User: An exposed beta sheet presents greasy side chains, backbone groups and charges side by side, and a binder has to make up for any water it strips from the polar ones. How does a helical minibinder manage this on holo-[acyl-carrier-protein] synthase from Undibacterium?

Target sequence: MIFGIGTDIVRSARIEQALQKREGRFAEKILGPQELNAFHYRSQPHFSKAVRYLATRFAAKEALSKAMGTGFRNPLSWHGVQVLNSDNGRPIFVFGEELQAWFQSRRLSAHVTISDEHEYAVAFVVIESLDSVCQK

Starting binder: HSSEEERERNRELAREFEKQVQKILNVIKEDSKGESPEELDKRIAKVEKAAAEGLEIILRRIQQQ

In silico complex, binder last:
């Protein structure tokens, strides 16, 4: 059974404007610790790459909030989830303890795919139930 | 019985997913003023690939039922 779906599109320019107006606090609001390290690493040679990185994580978390149907309220927070890369470069969700428990108690699994360009970040999220066959 | 209801719900979600994908593609196309057709096609293809991966998950659950 599919629990929910979410999609989002974010203009990179909107993210850049938010970074400029908030003196970098915007990145700290959206990104967890490992994501924030990756953001800062990208900033040194090319700020545009850091902006695109942040835009993709913003879009993925927005899409997740839509797929969950909760918005950014309990159990979902900006820091309660990170979007990291697996060894083959695919994006994956890494949940904090509260969100992990929420997904596990409901036997849900979330999948994310991301497309990024210099102008847009686009994310797609699908949440599926693991218990579609046996309901005991 | 419940598997048929799950398949219908999954079909509805697949249709909604495709509708949202098309809305996203339309936004990108509307903003492409001055861009070469080849550059636009590359951006669209990247979005379509990411969307297809998400849609495949939904379709797989339909086929398993």
């Amino acid at each position: 059974m599919i629990f929910g779906i979410g999609t989002d599109i974010v203009r990179s320019a909107r993210i850049e404007q938010a970074l400029q107006k908030r003196e970098g606090r915007f990145a700290e609001k959206i990104l967890g610790p490992q994501e924030l390290n990756a953001f800062h690493y990208r900033s040194q040679p090319h700020f545009s790459k850091a902006v695109r990185y942040l835009a993709t994580r913003f879009a993925a978390k927005e899409a997740l909030s839509k797929a969950m149907g909760t918005g950014f309220r309990n159990p979902l927070s900006w820091h309660g989830v990170q979007v990291l890369n697996s060894d083959n470069g695919r994006p994956i969700f890494v949940f904090g303890e509260e969100l992990q428990a929420w997904f596990q108690s409901r036997r849900l699994s979330a999948h994310v795919t991301i497309s990024d360009e210099h102008e847009y970040a686009v994310a797609f999220v699908v949440i599926e139930s693991l218990d579609s066959v046996c309901q005991k | 019985h419940s598997s048929e209801e799950e398949r219908e719900r999954n079909r509805e979600l697949a249709r909604e997913f495709e509708k949202q994908v098309q809305k996203i593609l339309n936004v990108i196309k509307e903003d492409s003023k001055g861009e070469s057709p080849e550059e636009l096609d590359k951006r669209i293809a990247k979005v379509e690939k990411a969307a297809a991966e998400g849609l495949e998950i939904i379709l797989r659950r339909i086929q398993q039922q």

Reply: It lays two helices across the target's strands and beside its N-terminus. Every structure and binding outcome here is computed, and nothing is measured. Each variant is compared with the working design, the best one so far.

User: What does R43D do in the binder's second helix?

Reply: Computed binding stays about level, so the edit is not kept. Arginine forms a salt bridge with target E119 and rests against E117. Aspartate still touches E117, but loses the bridge and brings like charges together. That ion pair apparently contributes little.

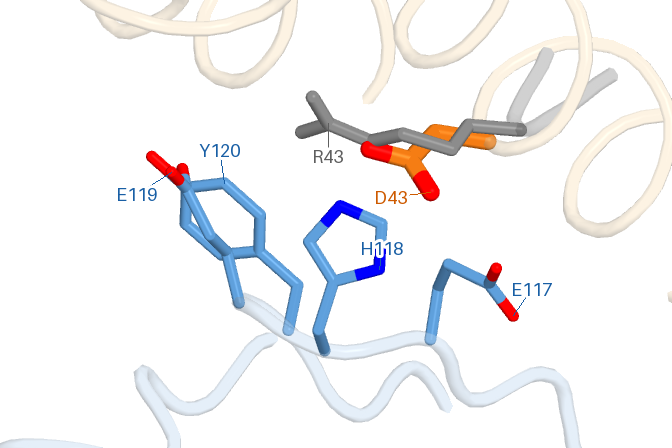
R43D near target E117, H118, E119 and Y120, with the old side chain gray, the new one orange and target residues blue. Only one of the repeated predictions is pictured each time, with dashes for its possible hydrogen bonds; the text follows the consensus of the predictions, so the two can differ.

User: And V47L, a turn further along?

Reply: It is predicted to impair binding, so valine stays. Both side chains meet target V122 and F124, but the backbone hydrogen bond to target S115 disappears, and binder I24 loses touch with F124. The longer leucine may disturb how the helices sit on the sheet.

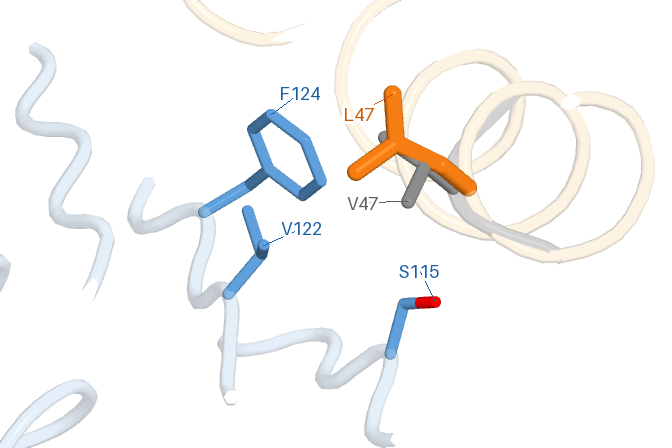
V47L with target S115, V122 and F124.

User: What about Q65H, at the binder's C-terminus?

Reply: Predicted binding hardly moves, and glutamine remains. It only grazes target M1, and histidine finds no lasting partner, so this position seems peripheral.

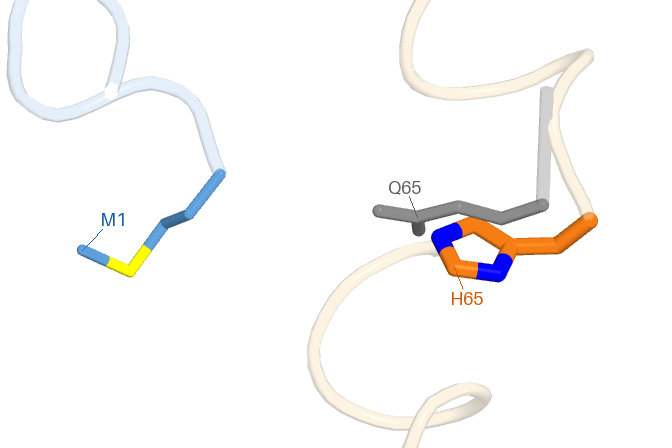
Q65H with target M1.

User: How does A50M fare, in the middle of the second helix?

Reply: Computed binding goes down sharply, and the edit is dropped. Alanine sits against target F124 and makes a backbone hydrogen bond to T113. Methionine touches both, plus target I114, S115 and V122, but that bond is gone. Binder V47 also loses target S115 and V122, and binder I58 loses target V126. The added bulk probably props the helix away from the sheet.

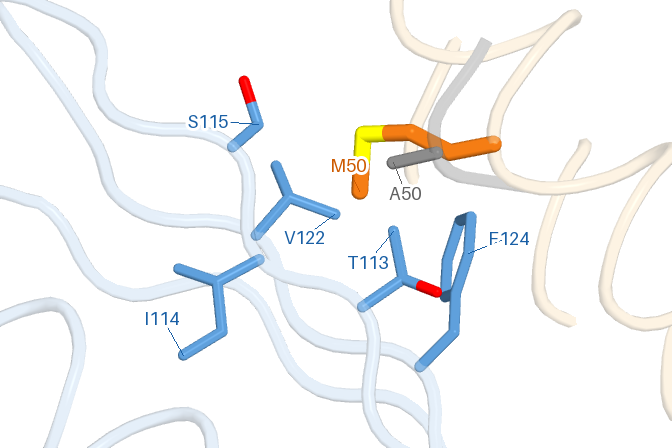
A50M among target T113, I114, S115, V122 and F124.

User: What happens with V47K?

Reply: This variant is predicted to impair binding severely. Lysine forms a salt bridge with target E117 and still touches V122, but gives up F124 and the bond to S115. The binder shifts, breaking the links from its R9 to the target F3 backbone and from its E53 to target R90. Valine stays, and both replacements suggest that this spot suits a compact, nonpolar side chain.

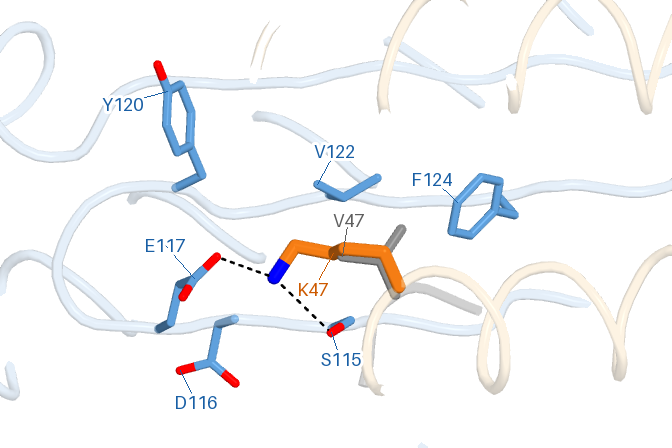
V47K with target S115, D116, E117, Y120, V122 and F124.

User: And N10D, in the first helix?

Reply: Computed binding goes up, and N10D enters the working design. Like asparagine, aspartate lies against target I2 and hydrogen-bonds to its backbone, but it also contacts target M1. That contact may help, as might a negative charge near the target's amino terminus.

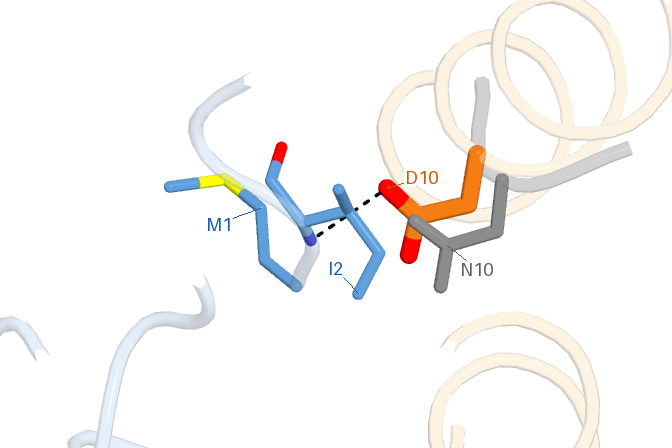
N10D beside target M1 and I2.

User: What does K46M do in the second helix?

Reply: It leaves predicted binding much the same and is not adopted. Lysine, paired with target E117 in the starting design, now only brushes S115, D116 and E117. The methionine variant adds a backbone hydrogen bond to S115, to no evident benefit.

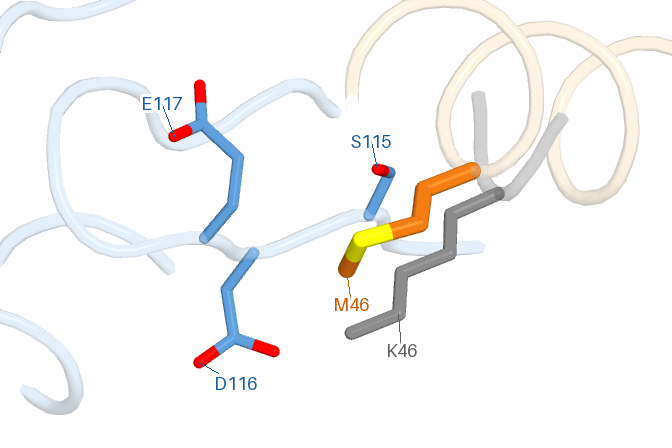
K46M with target S115, D116 and E117.

User: And R61M, near that helix's end?

Reply: Computed binding holds steady, so arginine stays. Methionine keeps contact with target I2 and E128 and adds V126, while binder F17 reaches target T7. The salt bridge to E128 and the hydrogen bond to the target S129 backbone are lost. New packing may offset the missing polar links.

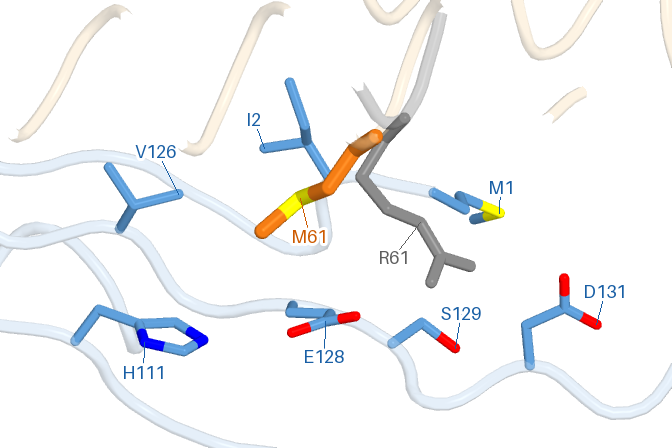
R61M with target residues including I2, V126, E128 and S129.

User: How about D10H?

Reply: Computed binding goes down steeply, and aspartate is retained. Histidine preserves the contacts with target M1 and I2, hydrogen bond included, but neighboring binder R9 loses its bonds to the backbone of target I2 and F3. The bulkier ring or the missing negative charge could be responsible.

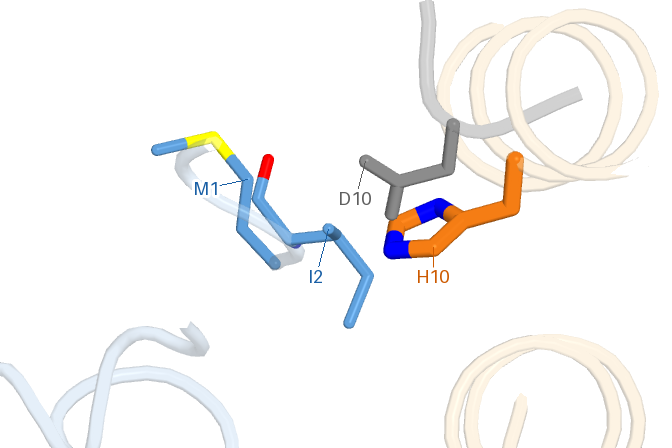
D10H beside target M1 and I2.

User: What comes of I58V, in the second helix?

Reply: It is predicted to impair binding greatly, so isoleucine stays. Both residues touch target I2 and V126, and the contacts alone don't explain so large a drop. Removing one carbon may loosen a snug hydrophobic fit.

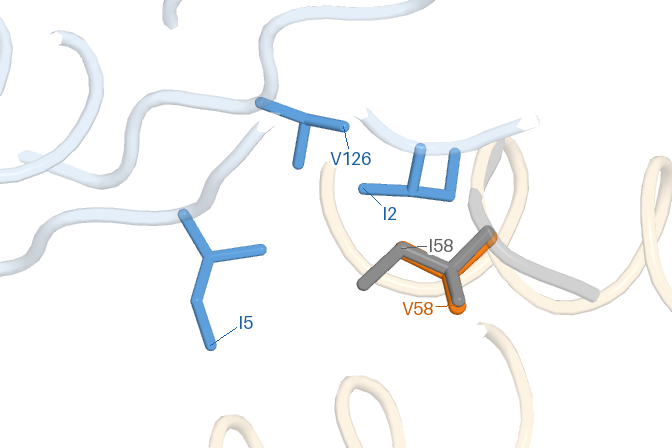
I58V with target I2, I5 and V126.

User: And D31E, late in the first helix?

Reply: There is no appreciable change in computed binding, and aspartate remains. Either acid forms a salt bridge with target R11 and both leans on and hydrogen-bonds to target Y120. The site seems to accommodate the extra length.

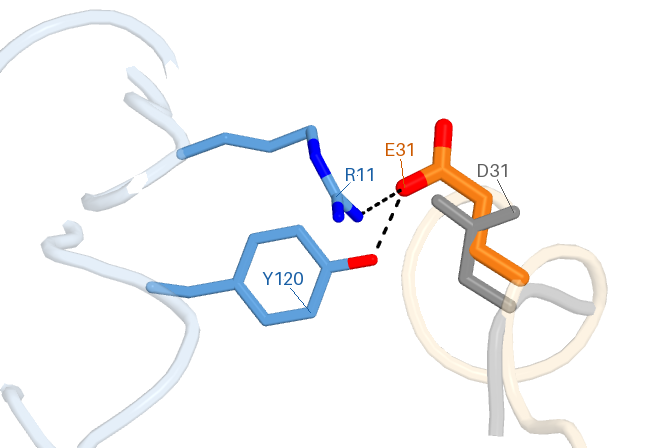
D31E with target R11 and Y120.

User: What does K46A do?

Reply: Predicted binding is about even, and the edit is set aside. Alanine, like lysine, only skims target S115 and E117. Binder R43 gains contact with target Y120 and loses its salt bridges to E117 and E119, again suggesting that those are dispensable.

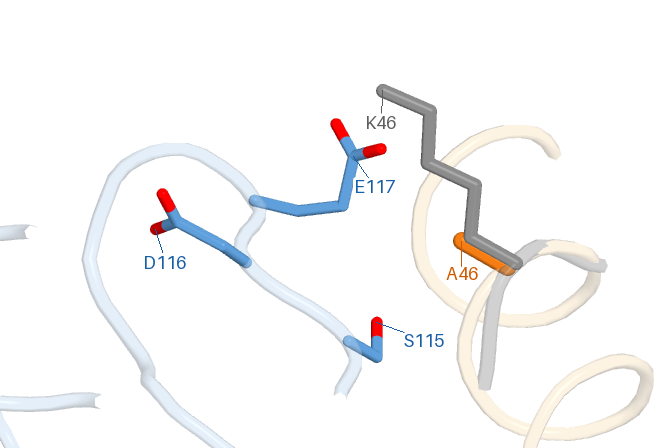
K46A near target S115, D116 and E117.

User: And reversing the charge with K46D?

Reply: Computed binding again stays level, so lysine remains. Aspartate hydrogen-bonds to target S115 but sits against the similarly charged E117, and binder R43 trades its salt bridges for target Y120 as before. These effects may cancel, or simply be small.

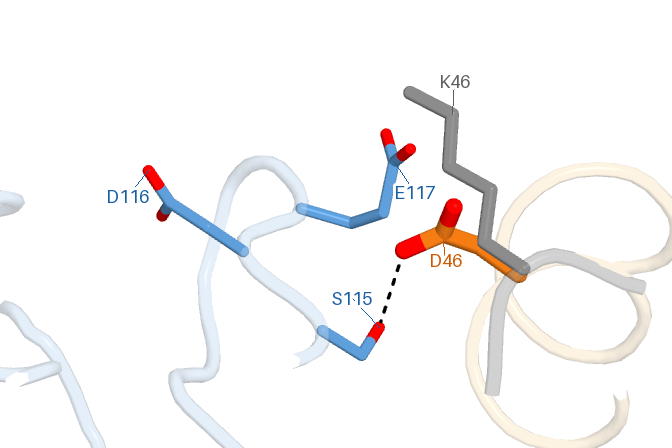
K46D near target S115, D116 and E117.

User: How does R43P turn out?

Reply: It makes little difference to predicted binding and is not carried forward. Proline touches target E117 without arginine's bridges to E117 and E119, and binder K42 also comes against E117. Proline often disrupts helices, but may be tolerated this early in one.

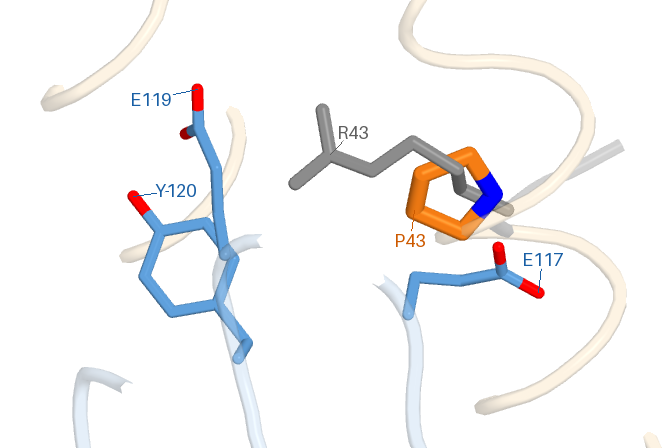
R43P with target E117, E119 and Y120.

User: What about D10E?

Reply: The edit is predicted to impair binding, so aspartate stays. Glutamate has the same charge and the same contacts with target M1 and I2, which leaves the drop unexplained. Charge alone seems insufficient, and the shorter acid may meet the backbone with better geometry.

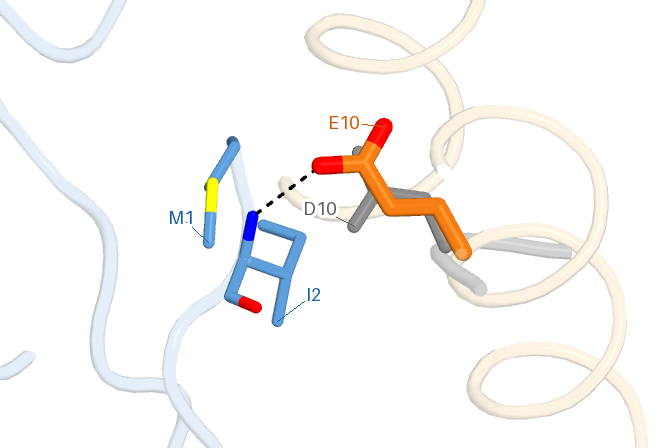
D10E beside target M1 and I2.

User: And A51R, midway along the second helix?

Reply: Computed binding goes down, and alanine is kept. It nestles against target F124, whereas arginine scarcely reaches that ring, and binder V47 loses target V122. A long, charged side chain probably fits poorly beside this hydrophobic patch.

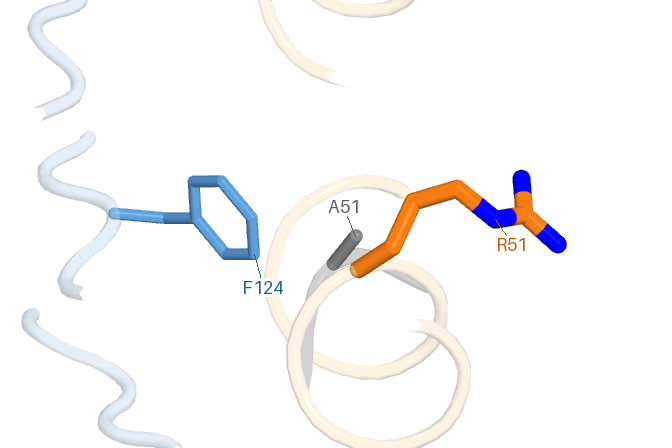
A51R with target F124.

User: What does G54I do, a turn further on?

Reply: It is predicted to improve binding and joins the working design. Glycine hardly touches target V126, while isoleucine settles against target H111, V112, T113, F124 and V126. Binder F17 also gains contact with target T7. The new side chain likely fills a gap over the sheet, and replacing flexible glycine may steady the helix too.

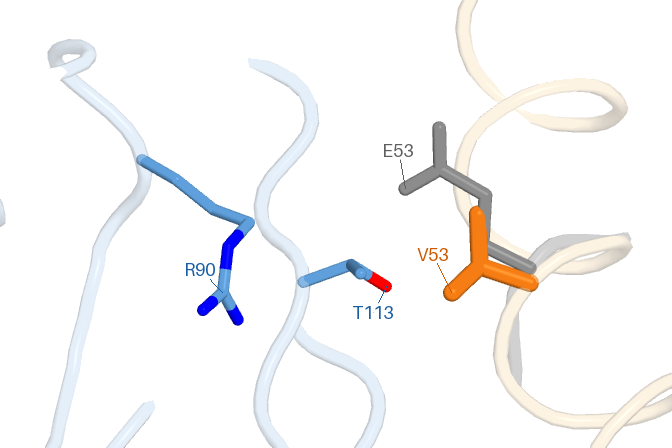
E53V with target R90 and T113.

User: That caption shows E53V, the variant that precedes G54I and is built on the design carrying only N10D. How does it fare?

Reply: Computed binding is essentially unchanged, so glutamate stays. Valine keeps this second-helix position's contact with target T113 and loses the salt bridge to target R90, which appears to matter little. G54I therefore follows on that same working design.

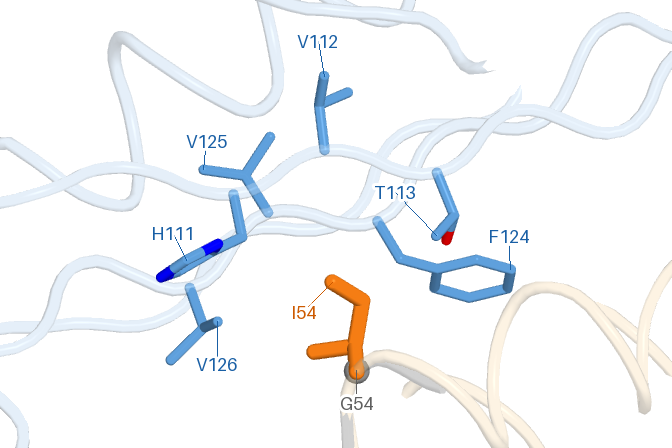
G54I among target H111, V112, T113, F124, V125 and V126.

User: Which design is best overall?

Reply: The one carrying N10D and G54I. Its computed binding is far better than the starting design's, and its interface is predicted with confidence.

Final binder: HSSEEERERDRELAREFEKQVQKILNVIKEDSKGESPEELDKRIAKVEKAAAEILEIILRRIQQQ

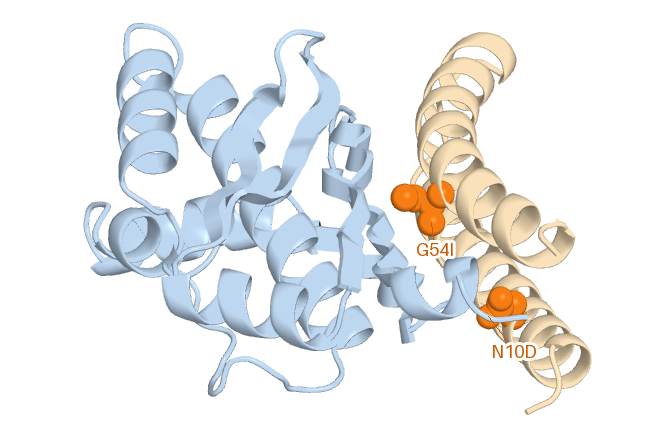
The final complex, with the target pale blue, the binder pale orange and the side chains changed by N10D and G54I as orange spheres.

User: So what does this target want from a binder?

Reply: The predictions favor a closely fitted hydrophobic face over target V122, F124 and V126, extending to I2. On the binder, that means compact valine at 47, small alanines at 50 and 51, and isoleucines at 54 and 58. Binder F17, V21, I24 and I28 continue this face, though no variant tests them. Beside the target's N-terminus, aspartate is the favored residue of those tried at binder position 10, while either acid at 31 suits target R11 and Y120.

Binder positions 43, 46, 53, 61 and 65 tolerate the changes tried, even when salt bridges are lost. The predictions argue against longer or charged side chains at 47 and 51, bulk at 50, a shorter side chain at 58, and histidine or glutamate at 10.